Side-chain replacements in a minibinder against a Clostridium hemerythrin-like protein

The surface this binder covers is a mostly helical face of a hemerythrin-like domain-containing protein from Clostridium. Lysines, asparagines, serines and threonines make up much of it, interspersed with a few hydrophobic side chains. The binder has 71 residues and lays two helices against this face. All structures and binding effects here are computed, and experiments would be needed to confirm them.

Target sequence: MNIDNLMREHKGIFEEINYINESINNKKFESDLLDITTHINKLAGKLKIHLSSEDKFLYPNLLNGDDNKLKNLANSYINEMGGISDTFTNYKNKFNTKSKIMSEGNEVFISETKKILVAIEKRISKEESELYKLIG

Starting binder: MKLTKEEKKRLIKAEILREAEANMESIKEDFADYVNLMEENGEASEESIKKAAREFFGYAIDDLIKQLKEV

Structure prediction before any mutation:
């Protein structure tokens, strides 16, 4: 199975995560709220495409194969990503516009953003080091 | 010289549109990779590609509309 497309999708996701992290650590991020929400929406789009790539093409191939270790990993990752996807959807609905961020407050926004970005980053890194390494 | 309220709104909308263009270009690149995966798996029918495009590009259109409404 060719994982080059999936690795490119991961790279794009990491790039958006890094951009958003740098932006929220900048003391001037309040003047950049429009830019930050644009990148949150870009991250959402990249995640949606990546999850579709995995759910439709990666995990079914692993589940139909003969390797029980890969089957178990695939099931674990499907379940874990479902939870992260739900959490990110709630996060995006709460913070995907300048007005919503201002309404919730900067400290809440920064805290919740760091939590969701760490969760996504950890899941993707785990996938590369444990699953993609076995396939690729 | 100080910008009027209307001049500030025009600048904000121009920035939103410029950022939406960048978002659409990003989706286009990712979608091309997705279509390659569809082809590799024998699922690249015209209807399947159209459905995926509606889902992925529709997401960006919805975000653009939300941002414009806040101006």
């Amino acid at each position: 199975m060719n994982i080059d497309n999936l690795m490119r999708e991961h790279k794009g996701i990491f790039e958006e995560i890094n951009y958003i992290n740098e932006s929220i650590n900048n003391k001037k991020f309040e003047s950049d709220l429009l830019d930050i929400t644009t990148h949150i929406n870009k991250l959402a789009g990249k995640l949606k495409i990546h999850l579709s790539s995995e759910d439709k093409f990666l995990y079914p191939n692993l589940l139909n194969g003969d390797d029980n270790k890969l089957k178990n990993l695939a099931n674990s990752y499907i379940n874990e990503m479902g939870g992260i996807s739900d959490t990110f959807t709630n996060y995006k609905n709460k913070f995907n516009t300048k007005s919503k961020i201002m309404s919730e407050g900067n400290e809440v926004f920064i805290s919740e953003t760091k939590k969701i970005l760490v969760a996504i980053e950890k899941r993707i890194s785990k996938e590369e080091s444990e699953l993609y390494k076995l396939i690729g | 010289m100080k910008l009027t309220k209307e001049e500030k709104k025009r600048l904000i909308k121009a920035e939103i549109l410029r950022e939406a263009e960048a978002n659409m270009e990003s989706i286009k690149e990712d979608f091309a990779d997705y279509v390659n995966l569809m082809e590799e798996n024998g699922e690249a029918s015209e209807e399947s590609i159209k459905k995926a495009a509606r889902e992925f590009f529709g997401y960006a259109i919805d975000d653009l509309i939300k941002q414009l409404k806040e101006v």

Each step modifies the running best, initially the starting binder, and is compared with it. Replacements carry forward only if they improve predicted binding.

In the first step, E19Y lowers predicted binding. The binder's E19, on helix 1, rests against target T38 and near the like-charged D35. Tyrosine removes that repulsion, but the variant has no reliable placement on the target. The large ring may fit poorly here.

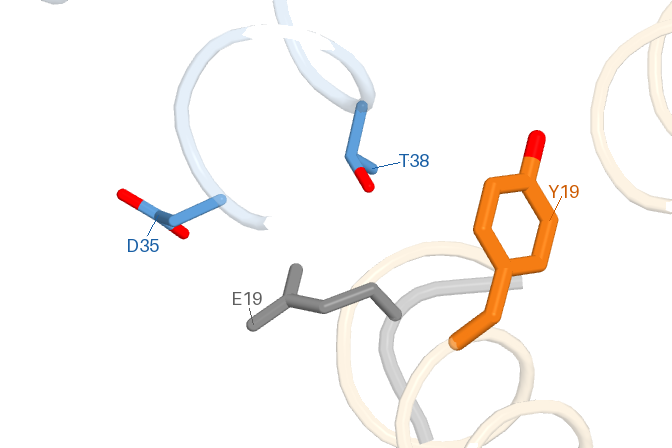
E19Y beside target D35 and T38, with the old side chain gray, the new one orange and target residues blue. Here and below, any dashes link polar atoms that lie close in one sampled model; only those that persist from model to model count as bonds in the text.

The binder carrying Y34M and Q67L is predicted to underperform the running best. Y34 on helix 1 lies against target I49, S52, S53 and F57, while Q67 on helix 2 only grazes the target. No dependable pose emerges. Losing the well-packed ring is the likelier cause, though the two replacements cannot be separated.

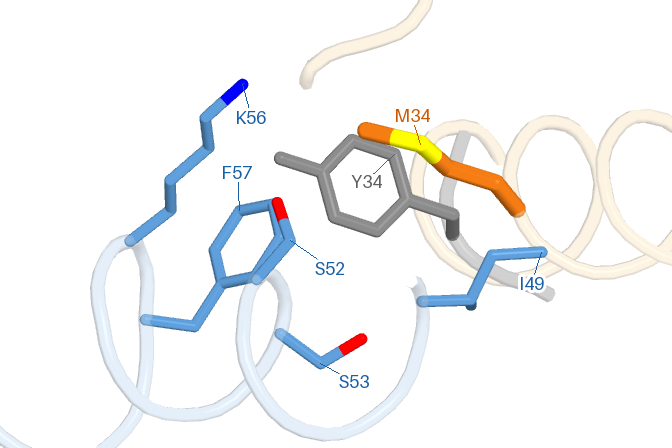
Y34M among target I49, S52, S53, K56 and F57.

In this model, E43L appears to leave the binder no better or worse at binding. This loop position goes from brushing target F57 to packing against it, while binder L37 loses contact with target S53. The added hydrophobic contact brings no clear net gain, so E43 stays.

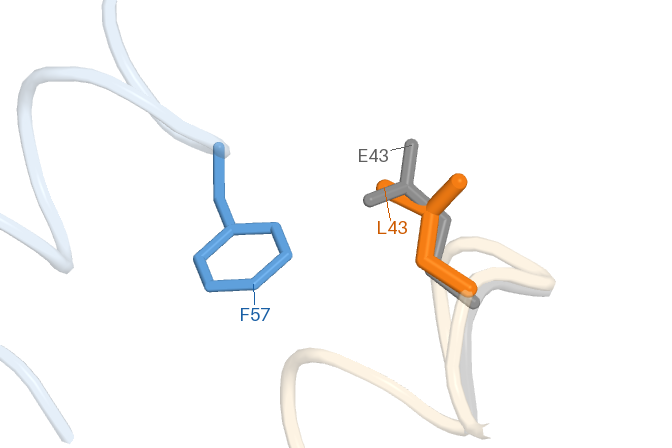
E43L next to target F57.

Y59Q renders the binder more potent in predicted binding. The helix 2 tyrosine leans on target A44 and K48. Glutamine gives up A44 but still lies along K48 and adds a hydrogen bond to it. An amide probably suits the lysine because it can engage the charged tip as well as the stem. Y59Q carries forward.

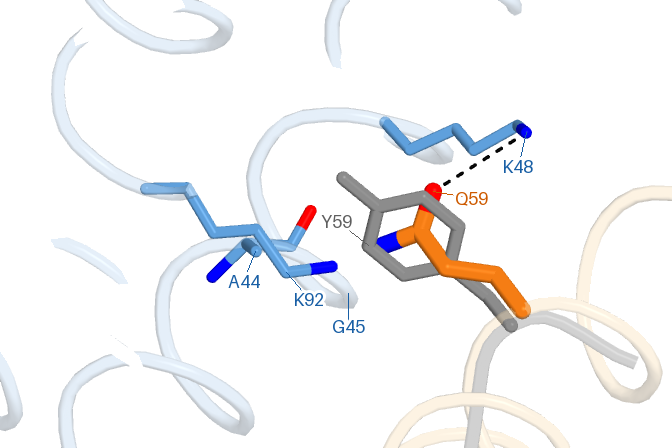
Y59Q with target A44, G45, K48 and K92.

Should S26T be adopted, the target is expected to be held more weakly. The helix 1 serine hydrogen-bonds to target K46, which threonine hardly reaches. Both have a hydroxyl, so the extra methyl may force a less useful orientation.

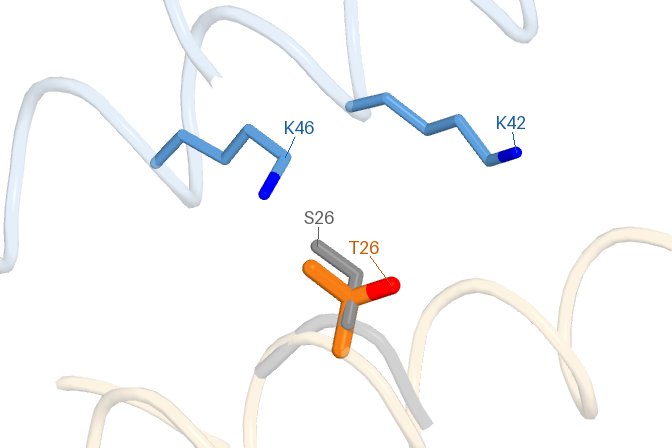
S26T near target K42 and K46.

Following L37F, the binder is predicted to bind far less tightly. The helix 1 leucine nestles against target S53 and F57, and with phenylalanine the complex cannot be modelled with confidence. A broad, rigid ring may be the wrong shape for this space.

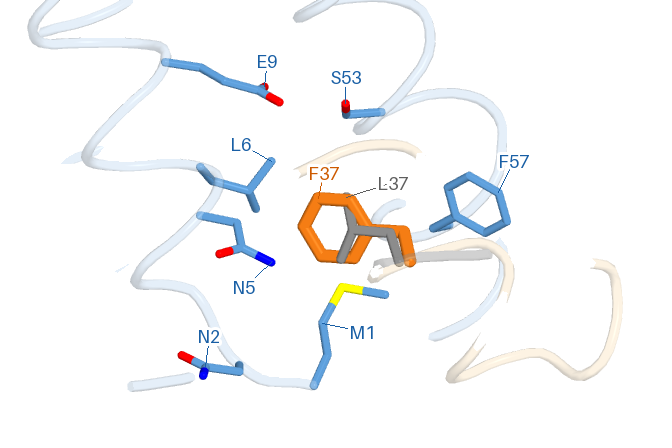
L37F amid target N5, L6, E9, S53 and F57.

Here I12N and N23M, both on helix 1, together lower predicted binding. Position 12 loses its faint touch on target L34, and position 23 moves from target K42 to N41. Binder I27 and L37 gain packing, but binder D33 loses a backbone hydrogen bond to target N5. Neither replacement can be blamed alone.

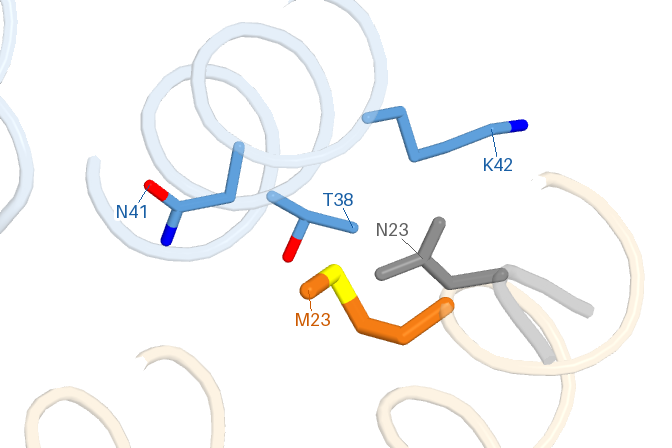
N23M with target T38, N41 and K42.

The binder carrying N23D falls far short of the running best in modelled binding. Asparagine rests against target K42, so a similarly sized acid might seem a natural partner. Yet no convincing pose results, and the contacts do not explain the loss.

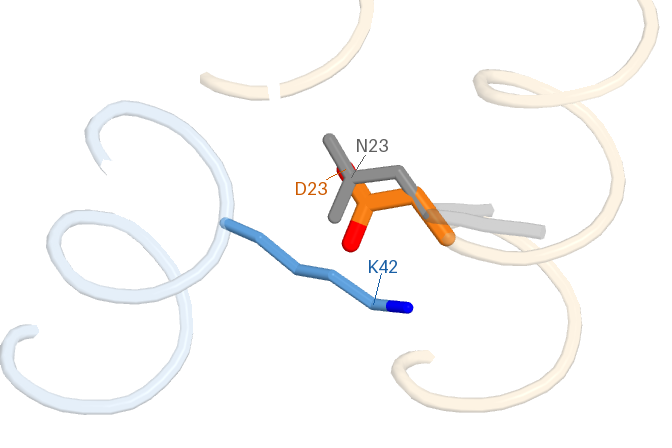
N23D beside target K42.

In this model, F56V appears to leave the binder worse at binding. The helix 2 phenylalanine spans target K48, I49 and S52, whereas valine reaches only I49. Binder E55 also stops packing against target K48. Valine is probably too short to cover the patch.

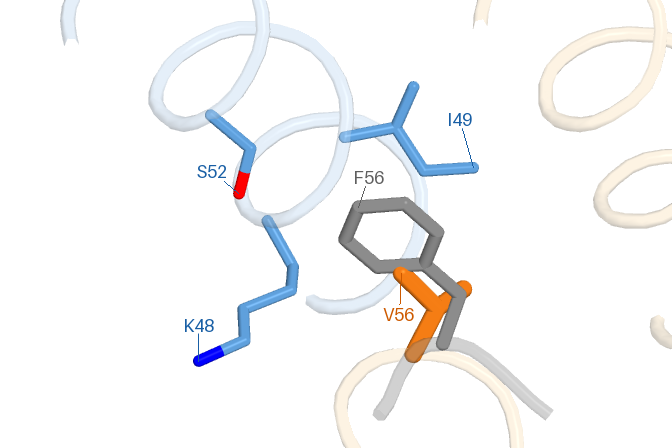
F56V facing target K48, I49 and S52.

L37M renders the binder far less potent in predicted binding. Leucine's packing against target S53 and F57 gives way to an uncertain pose. Methionine is also hydrophobic and similar in volume, so the size of the drop is unexplained.

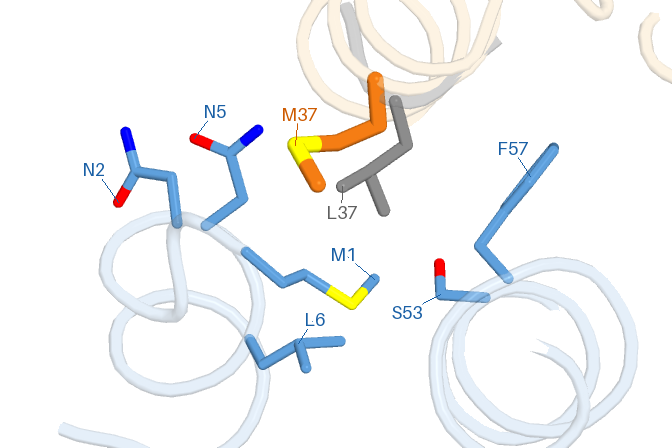
L37M laid onto the earlier pose, with target N5, L6, S53 and F57.

Should E19N and N23H be adopted, the target is expected to be held more tightly. Binder N19 keeps the packing against target T38, adds a hydrogen bond to it and removes the negative charge near target D35. Binder H23 retains target K42 while gaining packing against target N41 and a hydrogen bond to its backbone. Either or both may be responsible, and both carry forward.

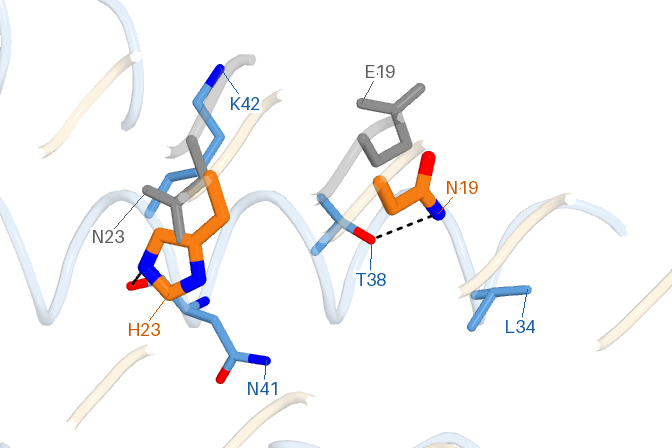
E19N and N23H with target L34, T38, N41 and K42.

Following M38L, the binder is predicted to bind far less tightly. The helix 1 methionine lies against target F57, and the leucine variant has no trustworthy placement. A flexible, unbranched chain may follow that ring more easily than a forked one.

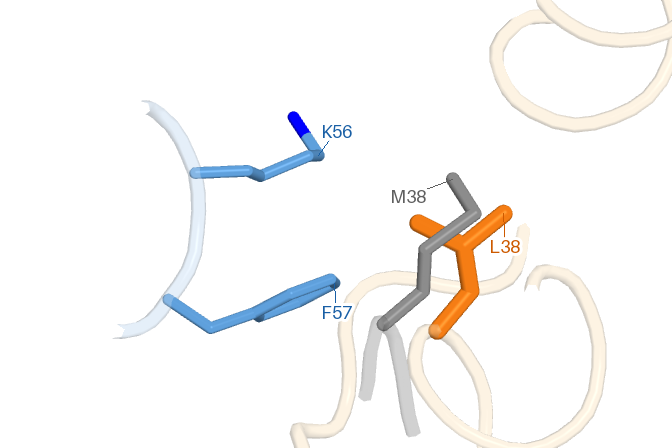
M38L near target K56 and F57.

Here Y34H and E55Y sharply lower predicted binding. They alter the tyrosine covering target I49, S52, S53 and F57 and the helix 2 glutamate touching target K48, leaving the pose unresolved. This again hints that binder Y34 matters, without isolating it.

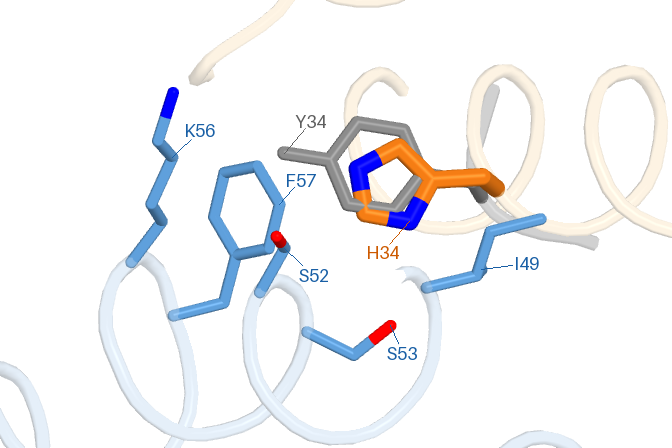
Y34H laid onto the earlier pose, with target I49, S52, S53, K56 and F57.

The binder carrying I27V is predicted to underperform the running best by a wide margin. The helix 1 isoleucine only skims target I49, and valine makes no lasting contact. Binder H23 exchanges its backbone bond to target N41 and its K42 contact for packing against T38, among other rearrangements. I27 may therefore help position its neighbours, despite touching so little itself.

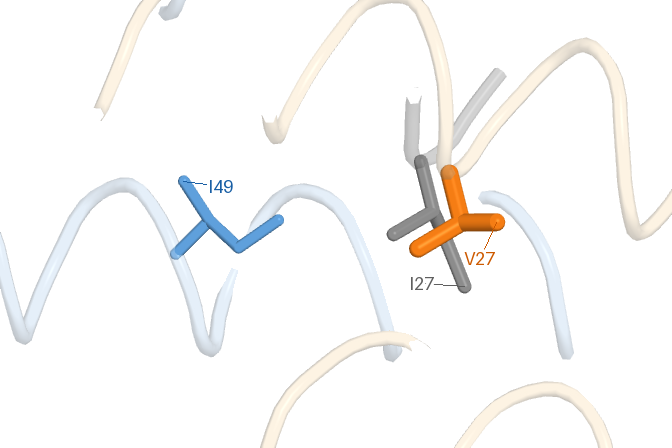
I27V beside target I49.

In this model, L37I appears to leave binding about level. Isoleucine keeps target N5 and F57 and trades S53 for L6, which looks like an even exchange of packing. Leucine stays.

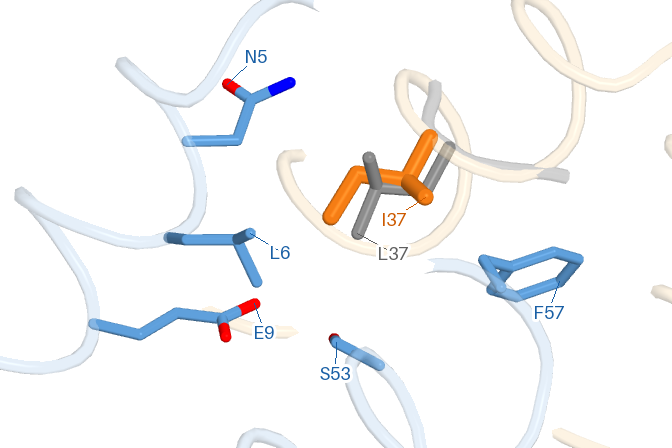
L37I among target N5, L6, E9, S53 and F57.

L37K renders the binder neither more nor less potent in the prediction. Lysine still packs against target S53 and F57, and adds a salt bridge to E9 and a hydrogen bond to S53. Hydrogen bonds from binder D33 to target N5 and binder N41 to target N61 disappear, perhaps cancelling the gain. Leucine again stays.

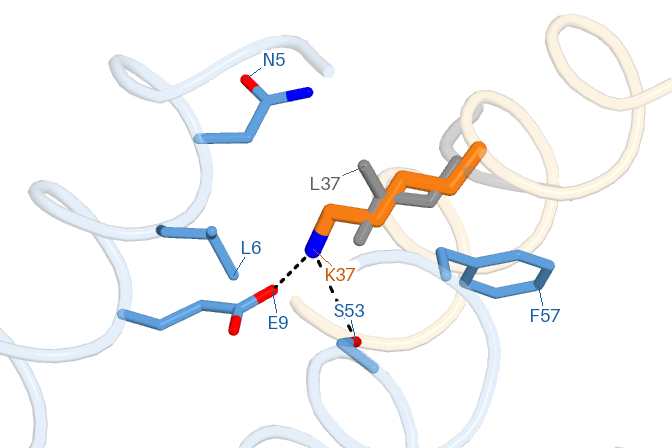
L37K among target N5, L6, E9, S53 and F57.

Should D63N be adopted, the target is expected to be held more tightly. The helix 2 aspartate touches target N41 and forms a salt bridge with K92, whereas asparagine hydrogen-bonds to K92. The pose shifts: binder E15 reaches target T97 and the K98 backbone, and binder R18 meets target L34, while binder I16, N19 and H23 give up some contacts. The benefit may come from this reseating more than from the local bond. D63N carries forward.

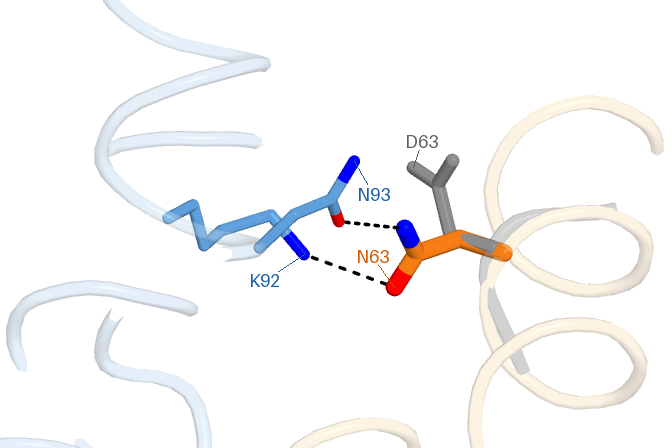
D63N with target K92 and N93, the old binder laid onto the new pose.

Following S26A and Q59E, the binder is predicted to bind about as tightly as the running best. Alanine loses the hydrogen bond that serine now makes to the backbone of target K42, but packs against K42 and G45. Binder E59 gains a salt bridge to target K48 as binder E55 loses its own. These trades may balance, and neither replacement is kept.

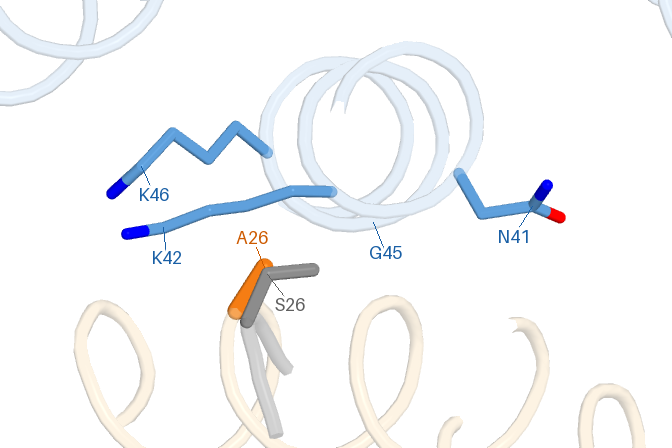
S26A with target N41, K42, G45 and K46.

Here H23N greatly lowers predicted binding. Histidine sits against target N41 and A44, while asparagine scarcely meets N41 and K42. The pose shifts, and the contacts recently gained by binder E15 and R18 vanish. This single replacement suggests that the histidine ring supports the reseated arrangement.

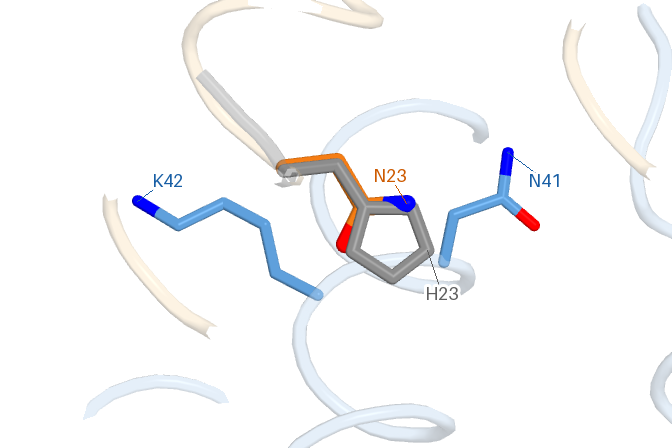
H23N with target N41 and K42, the old binder laid onto the new pose.

The best design overall carries E19N, N23H, Y59Q and D63N. It has a confidently modelled interface and is predicted to bind far better than the start.

Final binder: MKLTKEEKKRLIKAEILRNAEAHMESIKEDFADYVNLMEENGEASEESIKKAAREFFGQAIDNLIKQLKEV

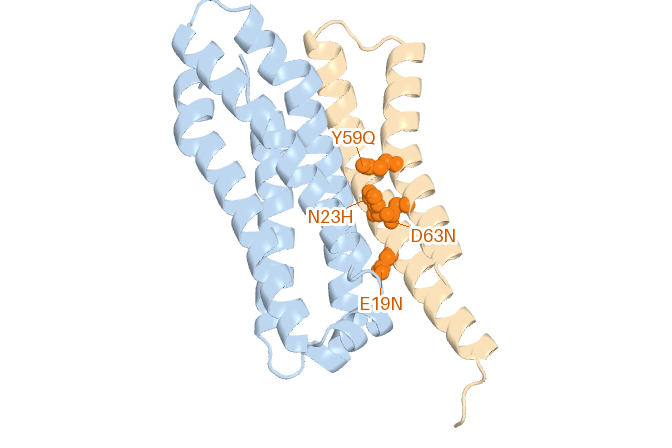
The final complex, with the target pale blue, the binder pale orange and side chains that differ from the start as orange spheres.

Around target I49 and F57, the predictions favor closely fitted packing from binder Y34, M38 and F56, with I27 nearby, although Y34 is only ever replaced alongside another residue. Binder position 37 accepts leucine, isoleucine or lysine. Along the more polar surface, they favor neutral hydrogen-bonding side chains: binder N19 by target T37 and T38, H23 against target N41, Q59 along target K48 and N63 at target K92. Binder position 26 does well with serine, and tolerates alanine when paired with Q59E.

The predictions argue against shrinking binder I27 or F56, and against tyrosine at 19, aspartate or asparagine at 23, threonine at 26, phenylalanine or methionine at 37, and leucine at 38. Binder E29, D30, D33, E55 and E70 form modelled salt bridges with the target's basic residues, but a nearby lysine is not reason enough to choose an acid: at binder positions 23 and 63, the predictions favor a neutral side chain over aspartate.